# Shaping a minibinder for a Micrococcales acyltransferase

The target is an acyltransferase from Micrococcales, possibly just one domain of it.

Target sequence: MHVLAGLQLSGHADVVLGEGVFVNVDCFIDAQADVTIGDHVSLGDHVRLISSTHRDGSSRKRAGALTGRPVSIGSGTWIGSGTTVLPGVNVGAGCVIAAGSMVTEDCEPDSLYAGVPARLKRRLT

Starting binder: MSSYDVTVIIRPGEDYAEIEVTLIDSETKKTYTEIVKAKRIEGYPNTYNLELDKIIDDMIEKVEKQ

Modelled complex:
Amino acid sequence: MHVLAGLQLSGHADVVLGEGVFVNVDCFIDAQADVTIGDHVSLGDHVRLISSTHRDGSSRKRAGALTGRPVSIGSGTWIGSGTTVLPGVNVGAGCVIAAGSMVTEDCEPDSLYAGVPARLKRRLT
Amino acid sequence: MSSYDVTVIIRPGEDYAEIEVTLIDSETKKTYTEIVKAKRIEGYPNTYNLELDKIIDDMIEKVEKQ
């Protein structure tokens, strides 16, 4: 396991790092709900794993009650530099998430996802 | 130097986070578990700077000196 400088964690829930995980510089984990990182996951620099959100509020305050949805990153997945993973997302095992992506939905295993929002680009072998 | 499989569980608290590090010797499968405390960042609720590589390296050094 290698975790480079600048990793910050916020929140109250548990964070699990599996074996052989690599975390590049200046990543952020928001653990309002559990965040689970599987074995041999590689995080590029400036990756954000976000489990907190707010319920919709009125025009007086759009950020309503704080809530959490867990995030999981499947084993062997590579998340590119500057990617944000949104609350409640499960990234499947063996994925490649292109740098600068915004992952708003679950990712199927063994697949390449890219973009804002991230979309399936192709299957991997 | 022995090879270790390493897992980490971080359990945030009020004033510190507990960092549970488990080392498993790849050859012998002997398991070592330690809990290290990380202080909360001053002025921010429940926010922590995590120096996991230092914590892991210090633990391996301690285990290998025993």

The structures and binding effects described here may be plausible, but all are computed predictions and none is a measurement.

## The first strand and the helix

What happens when the binder takes T7N and V8W together? Its T7 lies against target G18 and E19, while its V8 touches target M1 and L17 and forms a backbone hydrogen bond with L17. The variant ranks about the same as the start, which is kept. N7 retains both neighbours, and W8 holds on to L17 but leaves M1. The surviving backbone bond may explain why so large a side chain is tolerated.

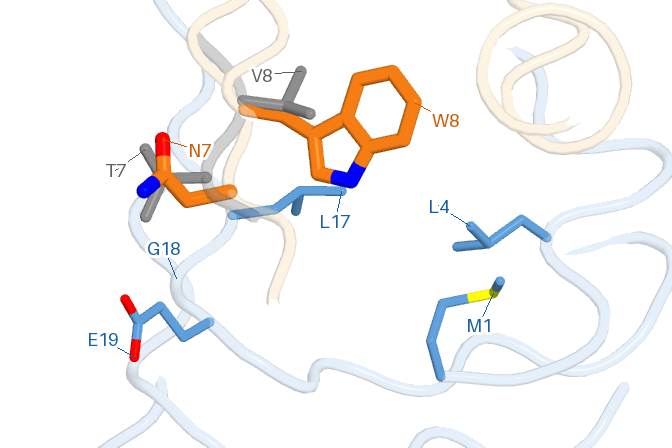
Binder substitutions V8W and T7N near target M1, L17, G18 and E19, with old side chains gray, new ones orange and target residues blue. These views use one predicted model apiece and draw its polar contacts as dashes; only those that persist from model to model count as bonds in the text.

How about I10E with R11Q? Binder I10 rests against target L9 and V15, bonding to the backbone of V15, and binder R11 only grazes target D14. This pair ranks worse. The binder shifts, leaving E10 faintly touching target H12 and Q11 without a steady partner. Burying a carboxylate between greasy side chains is probably costly, though the two substitutions cannot be judged separately.

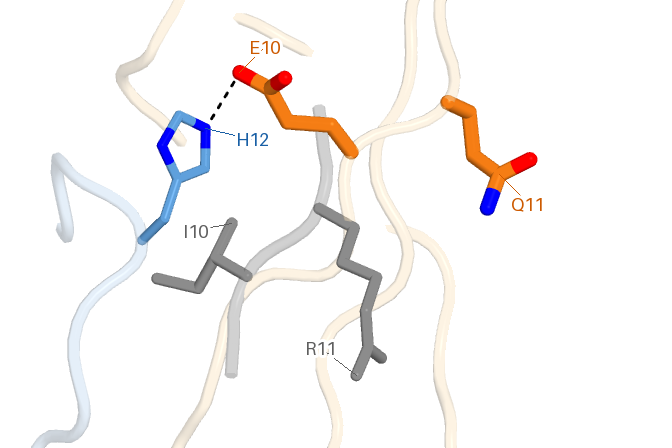
I10E and R11Q near target H12, with the old binder overlaid on the new pose.

What do L52E and I56N do to the binder's helix? L52 contacts target V3, and I56 contacts target M1. The result ranks far worse, and the binder can no longer be placed with confidence. Two hydrophobic side chains have become polar, which likely removes the cover for the target's nonpolar N-terminus and may also loosen the binder's own core.

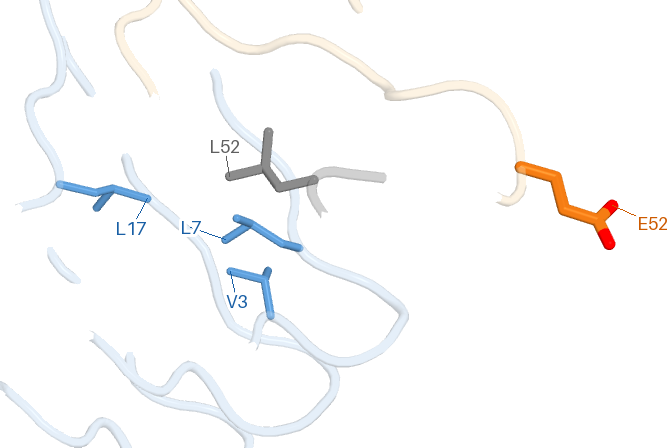
L52E near target V3, L7 and L17, with the variant overlaid on the earlier design's pose.

## The ends of the first strand and the fourth strand

Where does D5N with T47Q lead? Binder D5 sits against target E19, one negative charge beside another, and binder T47 brushes target L9 and S10. The variant ranks worse than the start. N5 still touches E19, but Q47 now meets target G6 and Q8, and binder Y48, N49 and L50 lose their hydrogen bonds to target L9, Q8 and L7. Disrupting this row of bonds plausibly outweighs any relief of charge repulsion.

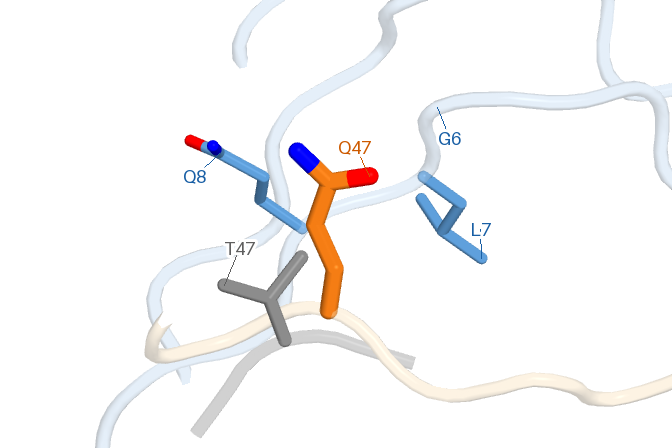
T47Q near target G6, L7 and Q8, with the old binder overlaid on the new pose.

And if D5N comes with M1G instead? The binder's own M1 has no steady target contact, and its D5 again faces the like charge of target E19. This combination ranks better and is carried forward as the best design so far. G1 is also out of contact, while N5 stays against E19 without repelling it. Removing that repulsion is the likeliest explanation, although a contribution from M1G cannot be excluded.

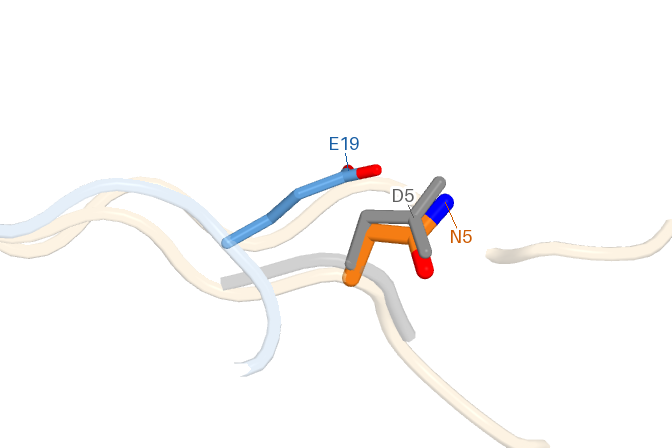
Binder substitution D5N beside target E19.

How does this new design respond to V6T and T47N? Binder V6 leans on target M1, and binder T47 lightly touches target L9 and S10. It ranks worse with them. T6 makes a backbone hydrogen bond with target E19, and N47 bonds to the backbone of target L7. Binder R11 even gains a salt bridge to target D14, but binder V8 and I10 lose their packing with target L17 and V15. The new polar contacts apparently fail to repay the lost hydrophobic ones.

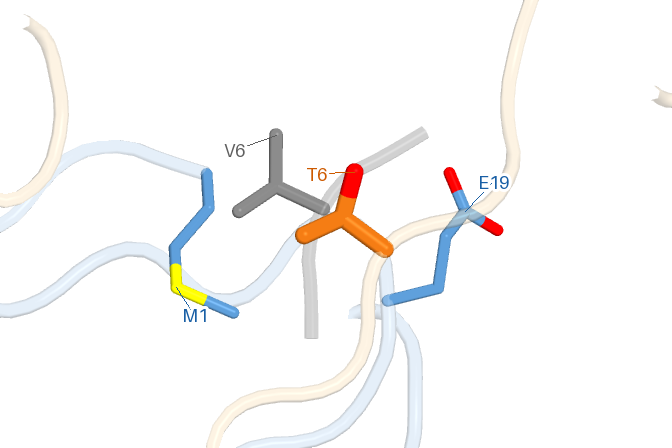
V6T on the binder, with target M1 and E19.

What if binder I10 becomes another hydrophobic residue, through I10L paired with R11Q? I10 is the side chain against target L9 and V15, and R11 is at the fringe of target D14. The variant ranks far worse, with no reliable placement on the target. Isoleucine branches at its first side-chain carbon and favors strands more than leucine does, so shape may matter as well as greasiness. However, R11Q accompanies both changes at position 10 and could share the responsibility.

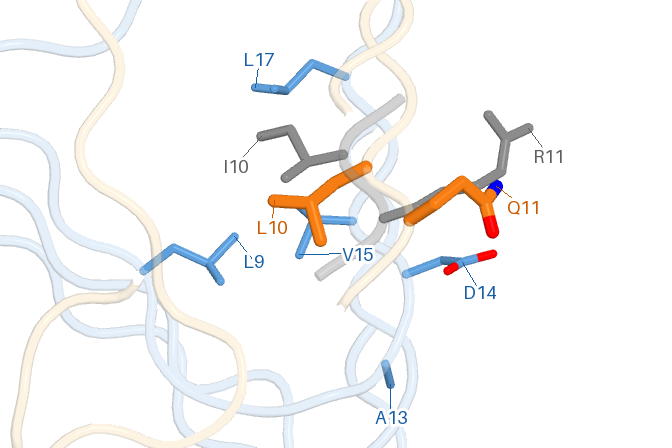
I10L and R11Q near target L9, D14 and V15, with the variant overlaid on the earlier design's pose.

## Around the target's G11 and H12 loop

What follows from N46I and L50M? Binder N46 hydrogen-bonds with target S10, G11 and H12 and nestles against the last two. Binder L50 touches target L7 and L9, with a backbone bond to L7. Together the substitutions rank far worse. I46 only skims target Q8 and L9, and M50 keeps its packing but loses the backbone bond. Both anchors are disturbed, with the loss of the polar network at position 46 a likely contributor.

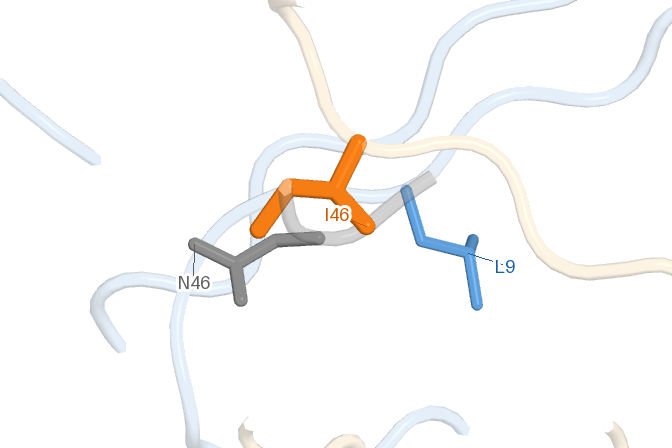
N46I near target L9, with the old binder overlaid on the new pose.

What does N46R do alone, replacing that same asparagine and its bonds to target S10, G11 and H12? It ranks better, and R46 joins G1 and N5 in the best design so far. Arginine keeps the backbone bond to G11 and lies against G11 and H12, although the hydrogen bonds to S10 and H12 disappear, as does binder Y48's packing with target L9. Its flat guanidinium group may suit the surface by the histidine, but the contacts themselves do not explain the gain.

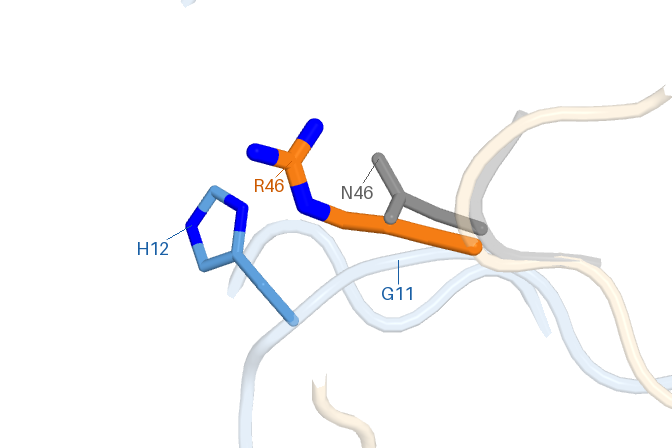
N46R on the binder beside target G11 and H12.

## The periphery and the fourth strand

Does S2R matter, at a binder position with no steady target contact? The ranking is essentially unchanged, so serine stays. R2 finds no lasting partner either, and its added charge presumably just faces solvent.

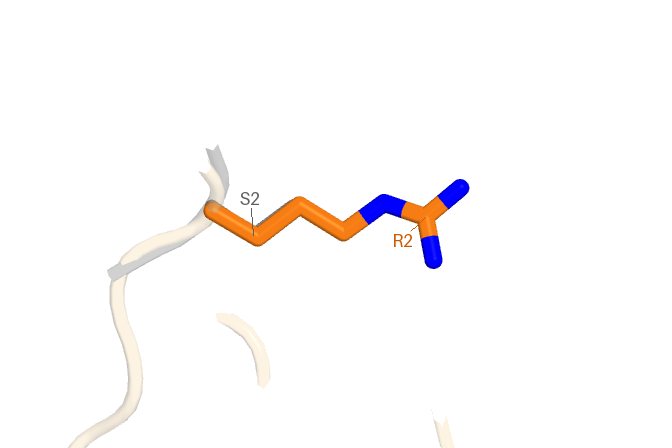
S2R on the binder, with no target residue near enough to be drawn.

What about E18D with N49E? Binder E18 lies away from the interface, whereas binder N49 hydrogen-bonds to target Q8. This variant ranks about level with the best design so far and is not adopted. D18 remains out of contact, and E49 touches Q8 without the hydrogen bond, suggesting that this particular bond is dispensable.

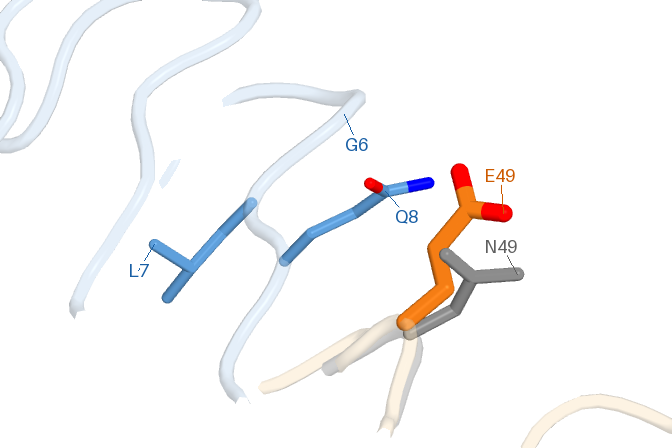
N49E near target G6, L7 and Q8.

How do I9V and T47E fare? Binder I9 contacts target V16, and in the current design binder T47 sits against target S10 and hydrogen-bonds to it. The pair ranks worse. V9 touches target D14 as well as V16, but E47 moves to target G6 and Q8, and binder I10 loses its packing with target L9 and V15. All three replacements of T47 have now ended up near target residues 6 to 8 in variants that rank worse. Threonine may help align the strands, though none of these variants changes it alone.

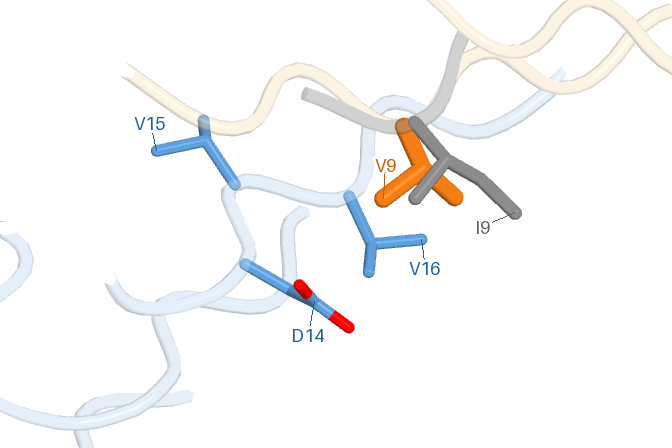
I9V near target D14, V15 and V16.

## The central strands and neighbouring loop

What comes of I10Y with Y48V? Binder I10 fills the space by target L9 and V15, and binder Y48 pairs its backbone with L9. The variant ranks far worse and yields no trustworthy binding arrangement. Tyrosine may be too bulky for the isoleucine's place, while shrinking Y48 could remove support for the fourth strand. Either or both could be responsible.

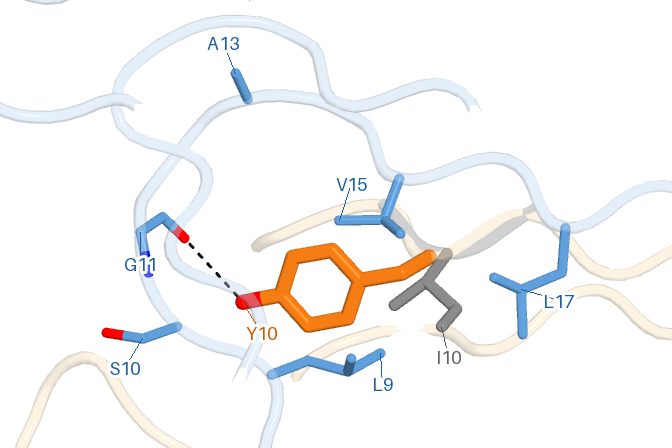
I10Y near target L9, S10, A13 and V15.

Is lysine equivalent to arginine in R46K? Binder R46 lies against target G11 and H12 and bonds to the backbone of G11. Lysine ranks worse. K46 makes the same contacts, and binder Y48 even regains its packing with target L9, so the contacts offer no explanation. Since both residues are positive, arginine's advantage may lie in its broad, flat tip rather than in charge alone.

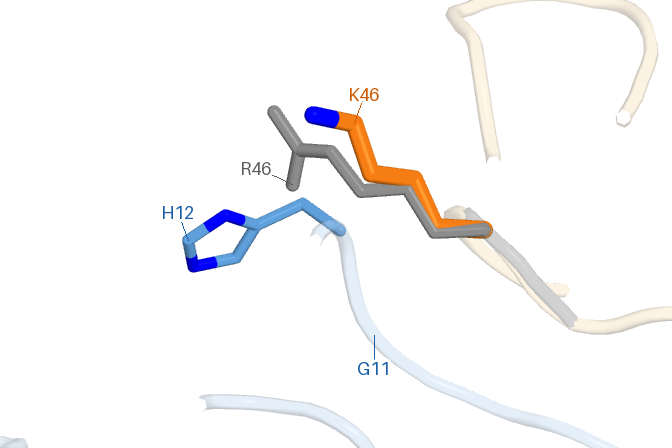
R46K beside target G11 and H12.

What happens with two tryptophans, V8W and Y48W? Binder V8 touches target M1 and L17, and V8 and Y48 make backbone bonds with target L17 and L9, respectively. This design ranks far worse. Both bonds survive, with W8 reaching target L4 and W48 touching target L9 and S10. Yet binder I10 and P12 lose target L9, and binder L52 trades target V3 for L4. Because V8W was tolerated alongside T7N, the likely trouble is Y48W or the combined bulk displacing neighbouring side chains.

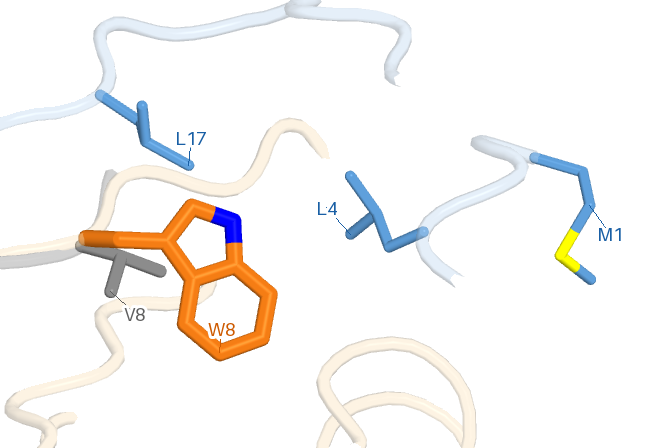
V8W near target M1, L4 and L17.

How much can I41Y change, given that this binder loop residue only just reaches target Q8? A great deal: it ranks far worse. Y41 has no steady target contact, and the only other change is that binder Y48 regains target L9. The interface contacts do not account for the drop. Perhaps isoleucine supports the loop leading to binder R46.

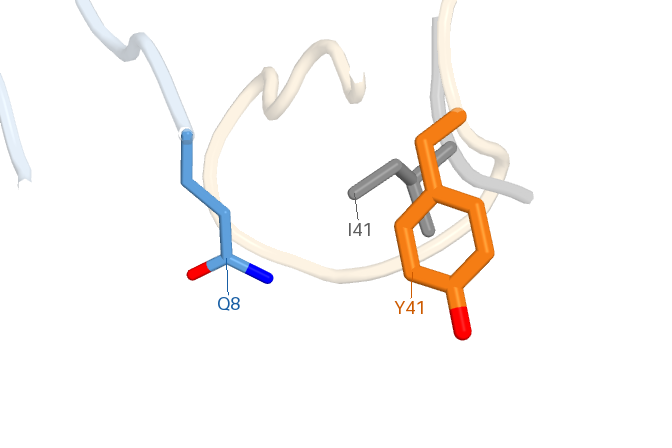
I41Y in the binder's loop, with target Q8.

And what of T7F, where the binder's threonine lies against target G18 and E19? Phenylalanine ranks far worse, even though it touches the same two residues. The contacts alone leave this unexplained. With T7N tolerated earlier in a pair, a reasonable inference is that this spot beside a charged residue suits a small polar side chain better than a large aromatic ring.

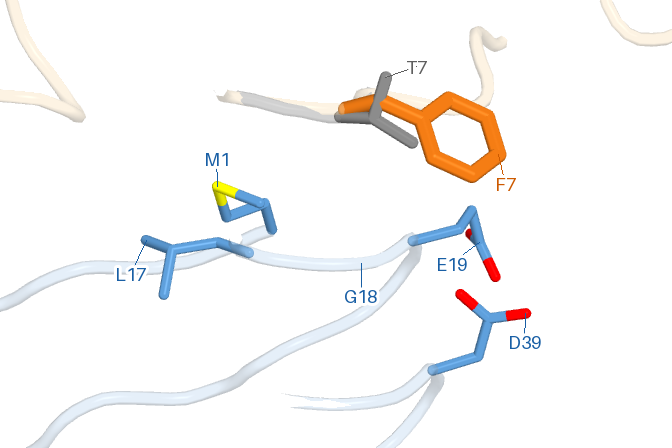
T7F near target L17, G18 and E19.

## What the target asks of a binder

The best design overall carries M1G, D5N and N46R. It ranks far better than the start, and its interface is predicted with confidence.

Final binder: GSSYNVTVIIRPGEDYAEIEVTLIDSETKKTYTEIVKAKRIEGYPRTYNLELDKIIDDMIEKVEKQ

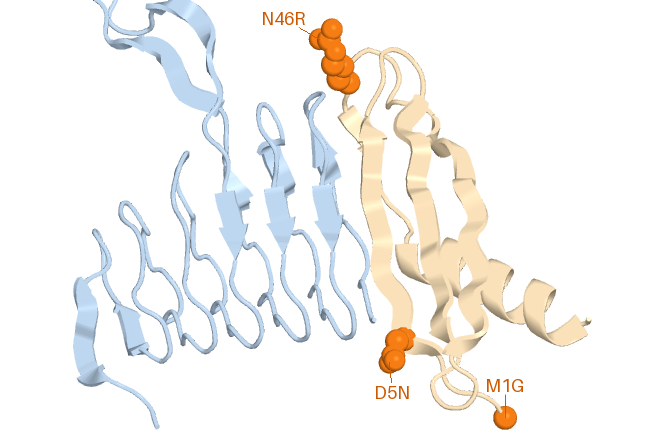
The final complex, with the target pale blue, the binder pale orange and the side chains that differ from the start as orange spheres.

The predictions favor a binder that grips two stretches of target backbone. Binder V8 and I10 hydrogen-bond with target L17 and V15, while binder R46, Y48 and L50 bond with target G11, L9 and L7. Hydrophobic side chains complete the fit: isoleucine at binder position 10 against target L9 and V15, L50 against target L7 and L9, and V6, V8, L52 and I56 over target M1 and V3.

At the edges, the predictions favor neutral asparagine at binder position 5, which hydrogen-bonds to target E19 in the final model, and a small polar residue at position 7. Arginine is preferred at position 46 beside target H12, with threonine at 47 facing target S10 and isoleucine retained at 41. Binder positions 2, 18 and 49 appear more forgiving.

The changes to avoid are an acid facing target E19, polar replacements in the hydrophobic patch, aromatic rings at binder positions 7, 10 or 41, and tryptophans at 8 and 48 together. Several of these lessons rest on paired substitutions, but across the variants, predicted binding gains little from new contacts that come at the cost of the existing strand pairing and hydrophobic fit.